What a Glyoxylase-Family Surface Asks of a Nanobody

Our target today is a glyoxylase I family protein from Silvimonas, or possibly one domain of it. The chemical problem is that this site is mixed. There is greasy and aromatic surface, with W47, P94, P120 and L121. There is a cluster of arginines, R64, R87, R93 and R100, with two acids, E39 and E59, close by. And there are strands and loops whose exposed backbone can hydrogen-bond. A binder has to satisfy all three at once.

The binder is a nanobody, and most of its contacts come from its long third loop, CDR3, with CDR1 and CDR2 working at the edges. Every structure and every binding outcome I describe is computed; nothing here has been measured. Residues are numbered straight along each chain, so these are not standard antibody numbers.

Target: MTDAHLADHLLHLEQQLHQQNIRADAAALGQLLADDYFEHGINGTHWHKSAVIEALAQETFSERRISQFVLTRLAPDTALVTYAAERLATAQRPGARSLRSSIWQQREARWQMIFHQGTPLSSP

Starting binder: QVQLQESGGGLVQAGDSLRLSCTTSGSTGIPSWMGWFRQAPGEEREFGASIDLFGSPQYADSVKGRFTISRDNAKNTVYLQMNSLKAEDTAVYYCAAEILGASAFYFDEFYWGQGTQVTVSS

Computed backbone of the complex, before any changes:
């Protein structure tokens, strides 16, 4: 798979994680997140796969859009993706922008996310 | 559970100043956004002022130049200094906050305070 094809594939997988129906579906998340998935929270905590799946089942999620998506191949089976994400403002809630980083790794026949972290940006 | 507690409302004369405070408690995260909305009788709740995690403020045109928002991250508190108050500023002022928890993938929570009455008599 070329880097261009891999970038398109991983963008699609990231976009699935931005859909409320996928985020509320533990089986779908189980296919997208590796068993050793972890993330760093803004206050220095670690989150692992089972805790993430439980948290997302309880959320109210607002649409976010991905832009500036870049793939960097770290190894034949490992890629870093970086992008900007934006939640648009409404009359009742502010917009939010962040920079995001994910590490994806090919596990058998599928790519799974092994790491995610976001950095909030100042509102325009 | 997360709670927002407002204080500082009251009855004042036109031209006076008031300072509102709102403190966030019950959260392990730092508020990424704090702000004030207001609702006059018979009207919808409208944006007044906000401040983000980095101290960048935003103001509605109706209050720009008269109101100043600031935050003290060590106290998880946002302040609204309201100067040159007008009768049109009479409203219930609601604190709001967006809390970034130690949370999974895009999990953000948004909370409202109970509101504090500000009445400006002419």
């Amino acid at each position: 798979m070329t880097d261009a094809h891999l970038a398109d594939h991983l963008l699609h997988l990231e976009q699935q994680l931005h859909q409320q129906n996928i985020r509320a579906d533990a089986a779908a998340l189980g296919q997208l997140l590796a068993d050793d998935y972890f993330e760093h929270g803004i206050n220095g905590t670690h989150w692992h796969k089972s805790a993430v799946i439980e948290a997302l089942a309880q959320e109210t999620f607002s649409e976010r859009r991905i832009s500036q998506f870049v793939l960097t191949r770290l190894a034949p089976d490992t890629a870093l993706v970086t992008y900007a994400a934006e939640r648009l403002a409404t009359a009742q809630r502010p917009g939010a922008r962040s920079l995001r980083s994910s590490i994806w790794q090919q596990r058998e026949a599928r790519w799974q996310m092994i790491f995610h972290q976001g950095t909030p940006l100042s509102s325009p | 559970q997360v709670q927002l507690q407002e204080s500082g409302g009251g009855l004042v004369q036109a031209g006076d100043s008031l300072r509102l405070s709102c403190t966030t408690s019950g959260s392990t995260g730092i508020p990424s956004w704090m702000g004030w909305f207001r609702q006059a009788p018979g009207e919808e709740r409208e944006f007044g002022a906000s401040i983000d995690l980095f101290g960048s403020p935003q103001y509605a045109d109706s209050v720009k130049g008269r109101f100043t928002i600031s935050r003290d991250n060590a106290k998880n508190t946002v302040y609204l200094q309201m100067n040159s108050l007008k009768a049109e500023d009479t409203a219930v002022y609601y604190c709001a906050a967006e809390i970034l928890g130690a949370s999974a993938f895009y999990f953000d929570e948004f909370y409202w305070g109970q509101g504090t009455q500000v009445t400006v008599s002419s």

That starting binder is our first current lead. Each trial changes the current lead, and a mutation is kept only if the variant is predicted to bind better.

Trial 1 is A104L, in the middle of CDR3. The binder's A104 hydrogen-bonds through its backbone to the target's E39, and its small side chain packs against V52. The A104L variant is predicted to be a weaker binder than the current lead, so A104 stays. In the model, L104 keeps both contacts and adds H116 and a backbone hydrogen bond to R23. But nearby Y106 loses its contacts with H18. The larger side chain may gain its own contacts at a neighbour's expense.

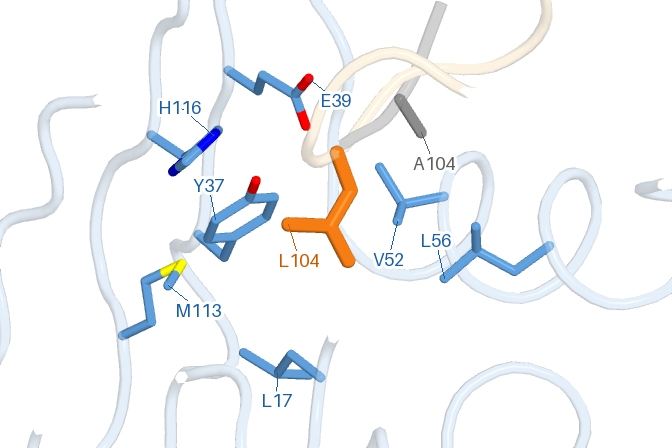
Close-up of A104L with target residues E39, V52 and H116 among those drawn; the old side chain is gray, the new one orange and the target's residues blue. Only one of the repeated predictions is pictured each time, with dashes for its possible hydrogen bonds; a bond that most other predictions lack is treated as absent in the text.

Trial 2 is D52H, in CDR2. The binder's D52 hydrogen-bonds to the side chain of S122 and to the backbone of S123, near the target's C-terminal end. Comment attached to D52H: predicted to hurt binding badly. The lead is unchanged. The model does not place H52 reliably, so there are no new contacts to read. A plausible reason is that histidine cannot replace the compact, negatively charged aspartate in those hydrogen bonds.

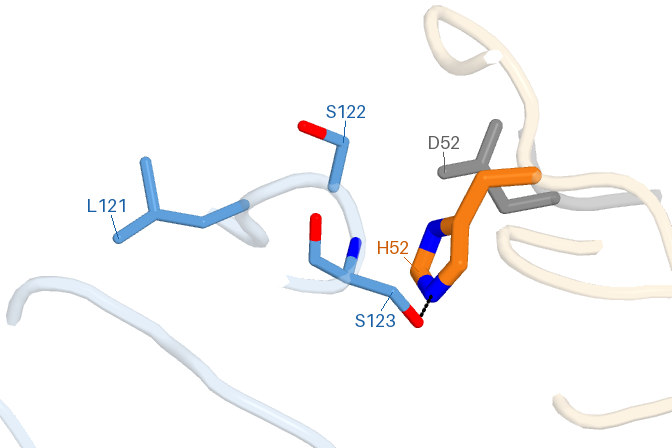
Close-up of D52H beside target residues L121, S122 and S123.

Trial 3 is F54L, also in CDR2. The binder's F54 lays its ring against P120, L121 and S122 of the target. Under F54L, the predicted affinity of this binder moves downward, and F54 is retained. The position of L54 is too uncertain to interpret. Leucine is still greasy, so the likely loss is the breadth of the aromatic ring.

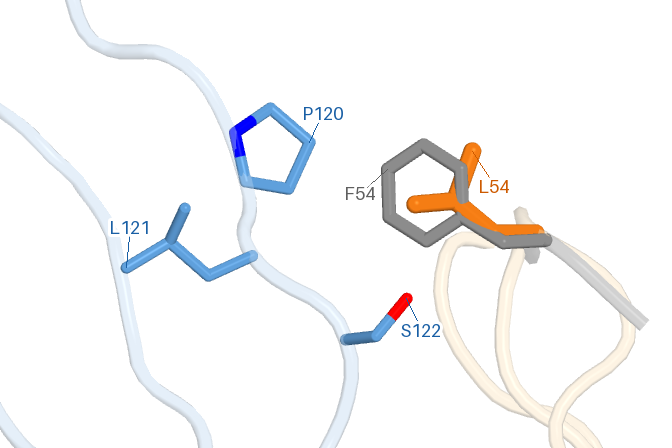
Close-up of F54L beside target residues P120, L121 and S122.

Trial 4 is G101Q, in CDR3. The binder's G101 has no side chain to offer and only grazes I42. Put simply, G101Q is expected to make this binder stick to the target less tightly, so the glycine remains. Q101 merely brushes N43, while Y106 loses its contacts with H18 and its packing on R64. Glycine allows backbone shapes that other residues resist, so the change may disturb the loop around it.

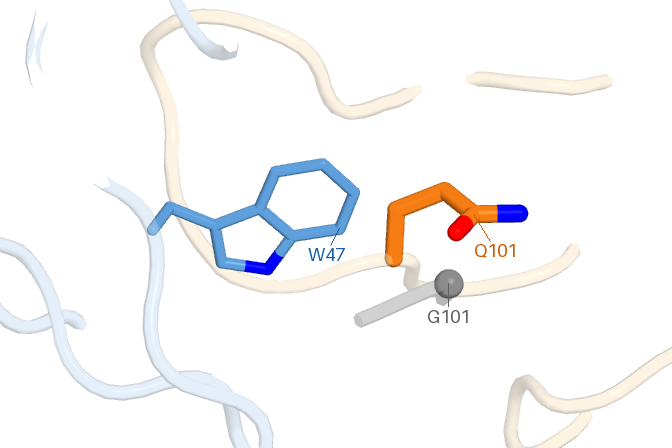
Close-up of G101Q, with target residue W47 drawn.

Trial 5 returns to CDR2 with F54V. The old residue is the same F54, packed on P120, L121 and S122. The F54V variant, set against the current lead, is predicted to be a much weaker binder of the target. F54 stays again. V54 has no trustworthy placement either, but valine is smaller still than leucine, and the larger predicted loss fits the idea that this patch needs a side chain with reach.

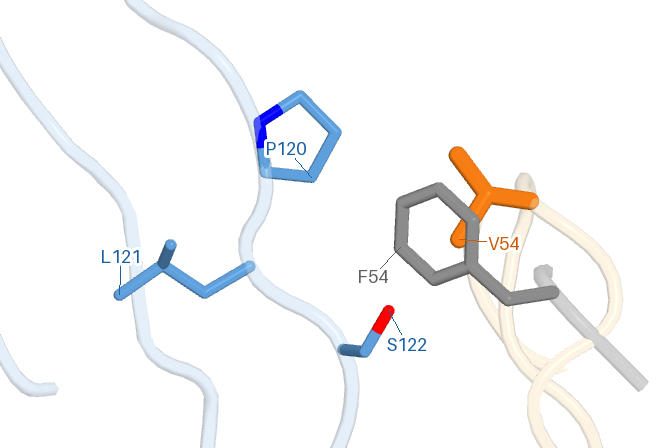
Close-up of F54V beside target residues P120, L121 and S122.

Trial 6 is F110Y, near the end of CDR3. The binder's F110 packs on R93 and P94. Predicted engagement of the target by the F110Y variant wanes, and the mutation is dropped. Tyrosine only adds a hydroxyl to the same ring, and the model gives no dependable position for Y110. The contacts therefore leave this result unexplained.

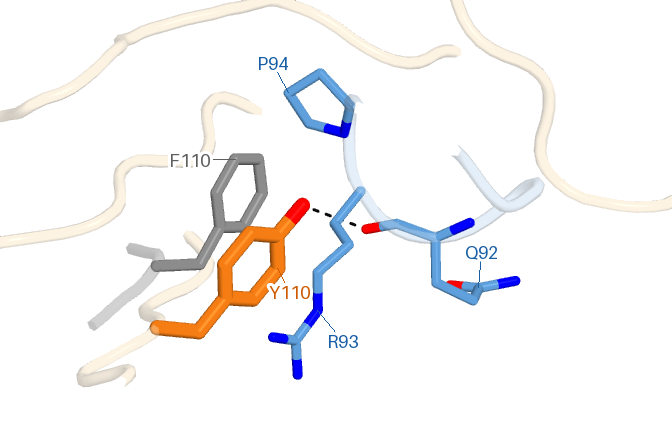
Close-up of F110Y beside target residues Q92, R93 and P94.

Trial 7 combines three mutations, L53W/F54M/A102N. In CDR2, L53 just touches I42, and F54 makes its usual packing on P120, L121 and S122. In CDR3, A102 packs on T45 and W47 and hydrogen-bonds through its backbone to W47. The L53W/F54M/A102N variant of this binder is predicted to be weaker than the current lead, and none of the three is kept. W53 now packs on P120, but M54 keeps only S122, and N102 swaps its old contacts for one hydrogen bond to N43. The net loss of packing may explain the result, though we cannot divide the blame.

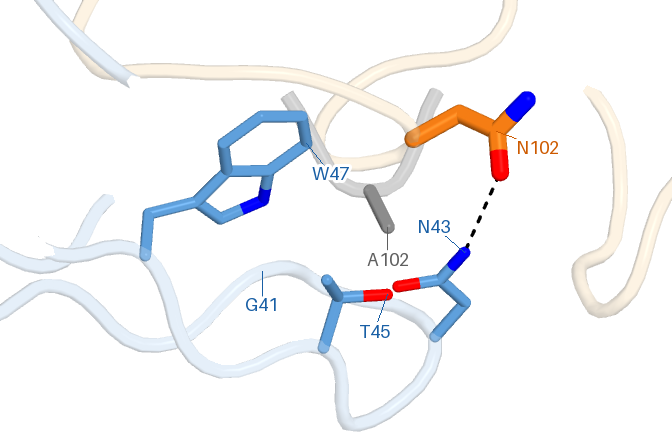
Close-up of A102N from the triple variant, beside target residues G41, N43, T45 and W47.

Trial 8 is G29T/F107K/D108A. In CDR1, G29 lies lightly against N43. In CDR3, F107 packs on E59, while D108 forms salt bridges with R64 and R87 and a backbone hydrogen bond to R93. Comment attached to G29T/F107K/D108A: predicted to hurt binding. The lead stands. T29 changes little. K107 still packs on E59 and hydrogen-bonds to the backbone of A55, but A108 has no charge to offer the arginines. Losing those salt bridges is a reasonable suspect, though not an isolated one.

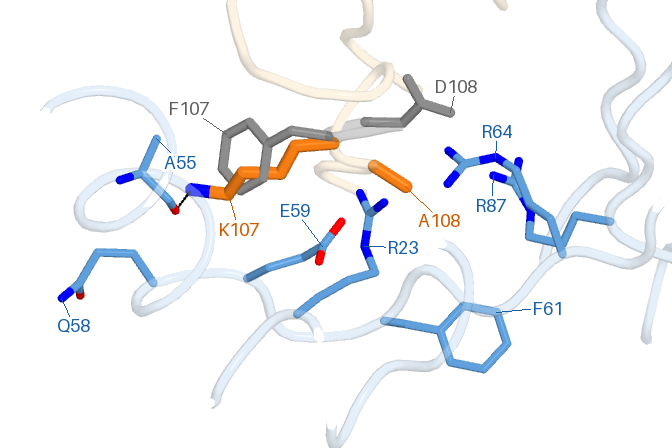
Close-up of F107K and D108A, with target residues E59, R64 and R87 among those drawn.

Trial 9 is A102D/Y106L/F110Q, all in CDR3. A102 has the contacts with T45 and W47 we have just seen. Y106 hydrogen-bonds to H18 and Y83 and packs on H18, R64, A85 and R100. F110 packs on R93 and P94. Under A102D/Y106L/F110Q, the predicted affinity of this binder moves upward, and all three mutations carry forward in a new current lead. D102 hydrogen-bonds to T45, W47 and the backbone of I42 and N43. L106 gives up the tyrosine's contacts and packs on W47 and A55. Q110 hydrogen-bonds to the backbone of Q92. The likely gain is better-matched polar contact along the 41 to 47 stretch, but the three mutations are not separated.

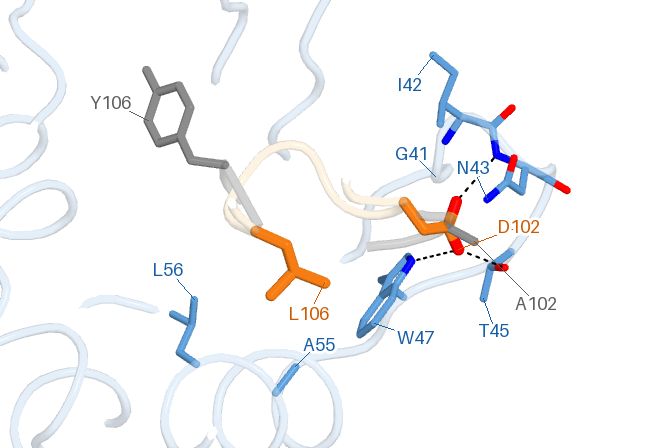
Close-up of A102D and Y106L, with target residues I42, N43, T45, W47 and A55 among those drawn.

Trial 10 is S103Y, right beside the new D102. The binder's S103 hydrogen-bonds to E39 and packs on W47. Put simply, S103Y is expected to make this binder stick to the target much less tightly, so S103 stays. Y103 packs on E39, W47, V52 and A55, which looks generous. Yet the hydrogen bond to E39 is gone, and L106 loses its packing on W47. The bulky ring probably crowds a spot that suits a small polar residue.

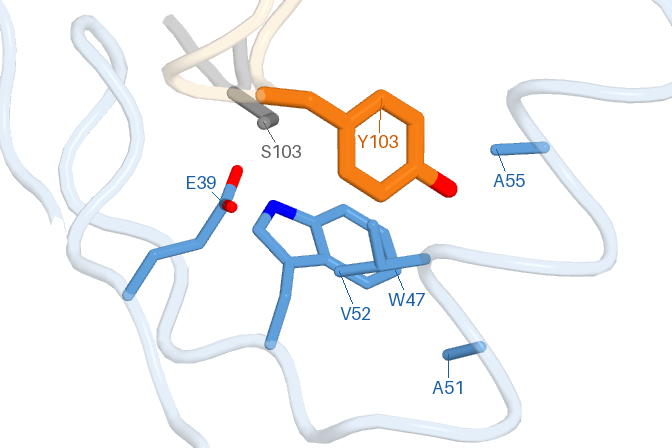
Close-up of S103Y beside target residues E39, W47, A51, V52 and A55.

Trial 11 is W33L/S103T/F107L. W33, in CDR1, packs on R93 and P94. S103 makes the contacts just described. In the current lead, F107 packs on R23, E59, F61, S62 and R64. The W33L/S103T/F107L variant, set against the current lead, is predicted to be a far weaker binder of the target, and all three are discarded. None of the new residues is placed with confidence. Losing the broad tryptophan beside R93 and P94 could contribute, but the trial cannot say which mutation matters most.

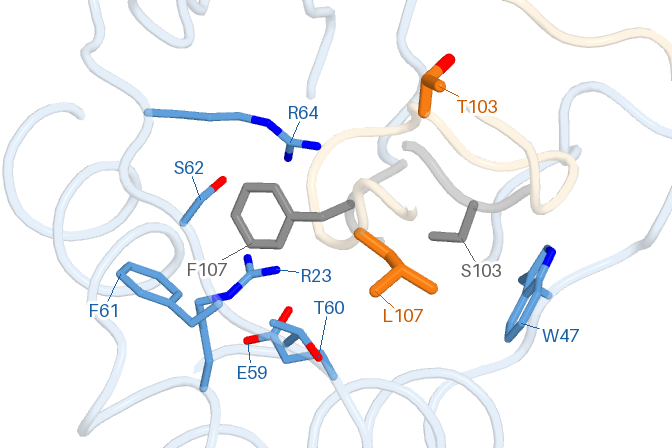
Close-up of F107L and S103T, with the variant laid onto the earlier design's pose and target residues W47, E59, F61 and R64 among those drawn.

Trial 12 is S103I, with the same starting contacts, a hydrogen bond to E39 and packing on W47. Predicted engagement of the target by the S103I variant wanes, and the serine survives. I103 packs on W47 and V52 but cannot hydrogen-bond to E39 through its greasy side chain. That lost polar contact is the simplest explanation.

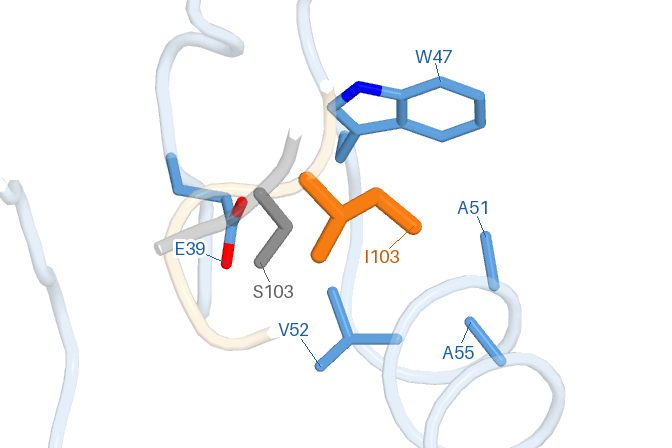
Close-up of S103I beside target residues E39, W47, A51, V52 and A55.

Trial 13 is I30T/S56F/S103E. I30, in CDR1, skims I42 and N43. S56, in CDR2, lies loosely near S122 and S123. S103 sits against E39 and W47. The I30T/S56F/S103E variant of this binder is predicted to be much weaker than the current lead, which does not change. No new side chain has a reliable position. One likely problem is E103, which puts a negative charge near the target's own E39, but the other two mutations could matter as well.

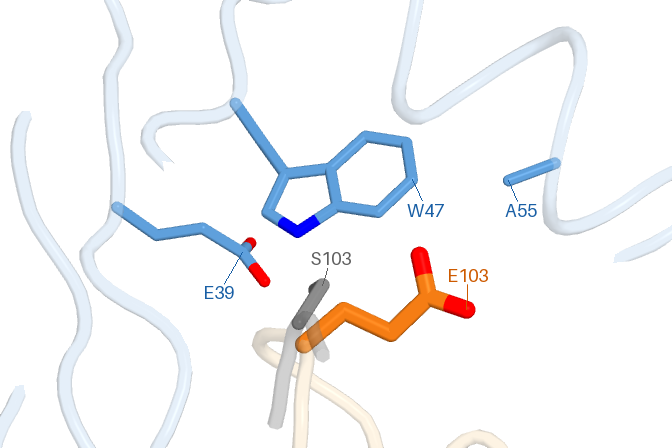
Close-up of S103E from the triple variant, beside target residues E39, W47 and A55.

Trial 14 is F107P, in CDR3. The binder's F107 packs on R23, E59, F61, S62 and R64. Comment attached to F107P: predicted to help binding. P107 joins the current lead, alongside D102, L106 and Q110. Curiously, P107 itself keeps only E59. Elsewhere, L106 adds packing on L56, I30 packs on I42, and Q58 hydrogen-bonds to the backbone of P124. Proline stiffens a backbone, so it may hold the loop in a favourable shape, making up for the contacts it loses.

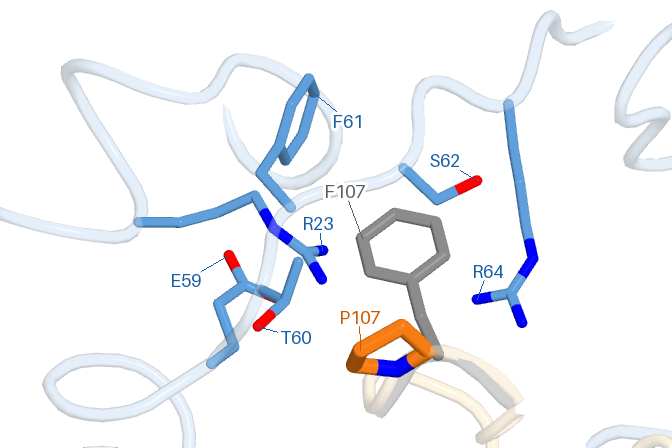
Close-up of F107P, with target residues R23, E59, F61, S62 and R64 among those drawn.

Trial 15 is F54L/S103A/P107L. F54 packs on P120, L121 and S122, S103 hydrogen-bonds to E39 and packs on W47, and the new P107 packs on E59. Under F54L/S103A/P107L, the predicted affinity of this binder moves sharply downward, and the lead holds. L54 keeps only S122. A103 packs on E39 and W47 without the hydrogen bond. L107 picks up F61 as well as E59. Weaker packing in CDR2 and a missing polar contact in CDR3 are both credible causes, and they arrive together.

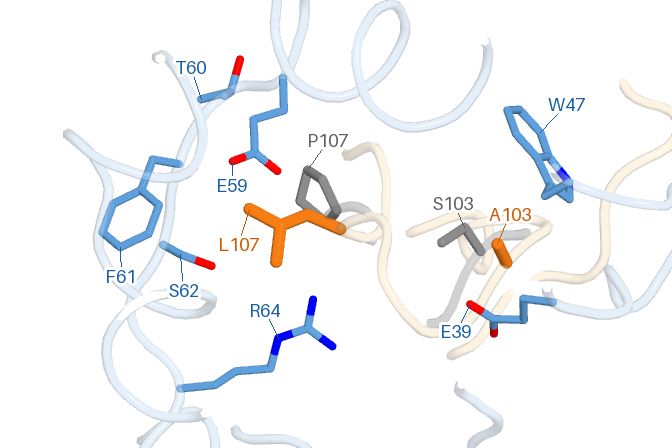
Close-up of P107L and S103A, with target residues E39, W47, E59 and F61 among those drawn.

Trial 16 is F54L/D102P/F105T. F54 is in its familiar place. D102 holds its network of hydrogen bonds to I42, N43, T45 and W47. F105 packs on L17, M113 and H116 and hydrogen-bonds through its backbone to R23. Put simply, F54L/D102P/F105T is expected to make this binder stick to the target far less tightly, and nothing carries forward. The whole pose shifts. L54 keeps its three neighbours this time, but P102 has only packing, on W47, V52 and A55, and T105 hardly meets its surroundings. Losing D102's polar side chain and F105's aromatic bulk together probably loosens the CDR3 anchor.

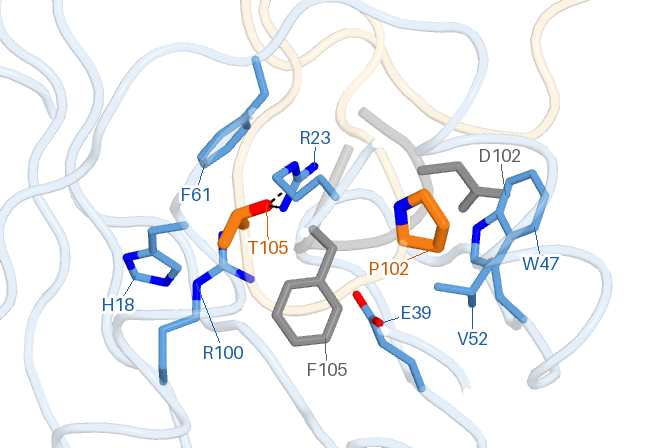
Close-up of F105T and D102P, with target residues H18, R23, W47 and R100 among those drawn.

Trial 17 is S56H, in CDR2. The binder's S56 comes only loosely near S122 and S123. The S56H variant, set against the current lead, is predicted to be an equivalent binder of the target, so S56 is kept. H56 does gain a hydrogen bond to S122. At this edge of the interface, one extra polar contact may simply add too little to register.

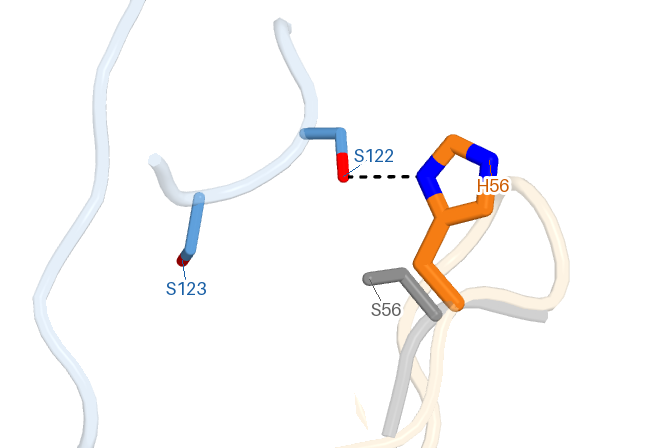
Close-up of S56H beside target residues S122 and S123.

That was the last trial. The best design is the lead from trial 14, the starting binder with A102D, Y106L, F107P and F110Q. It is predicted to bind much more strongly than the starting binder, and its modelled interface is held with moderate confidence.

Final binder: QVQLQESGGGLVQAGDSLRLSCTTSGSTGIPSWMGWFRQAPGEEREFGASIDLFGSPQYADSVKGRFTISRDNAKNTVYLQMNSLKAEDTAVYYCAAEILGDSAFLPDEQYWGQGTQVTVSS

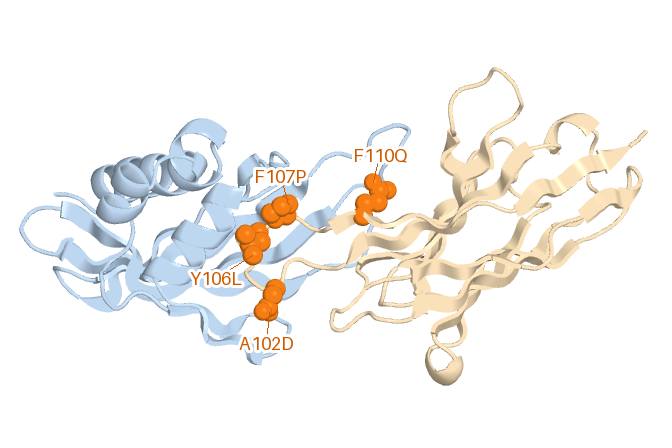
The whole final complex, with the target pale blue, the binder pale orange and the side chains that differ from the start shown as orange spheres.

So what does this target want from a binder? In CDR2, the predictions favor a phenylalanine at 54 against P120, L121 and S122. Leucine and valine each look worse there on their own. They also favor an aspartate at 52 facing S122 and S123, though histidine is the only alternative tried.

In CDR3, they favor a small hydroxyl residue at 103, hydrogen-bonded to E39 beside W47. Tyrosine and isoleucine both lose ground alone; threonine, glutamate and alanine appear only in losing combinations. Next door, at 102, an aspartate reaching I42, N43, T45 and W47 looks attractive, and L106 and Q110 look compatible with it. Those three arrived together, so their separate worth is unknown. Proline at 107 has clearer support, because it improved the prediction by itself.

Keep 104 small and leave G101 alone, since the one larger residue tried at each looks worse. An aromatic at 105 in the pocket of L17, M113 and H116, a negative charge at 108 facing R64 and R87, and a tryptophan at 33 against P94 all make chemical sense, but each was tested only in company.

The main thing to avoid is judging a mutation by how many contacts it gains. Y103 touched more of the target and was predicted to be far worse; P107 touched less and was predicted to be better. On this surface, the predictions favor a well-shaped loop with matched polar contacts over sheer bulk.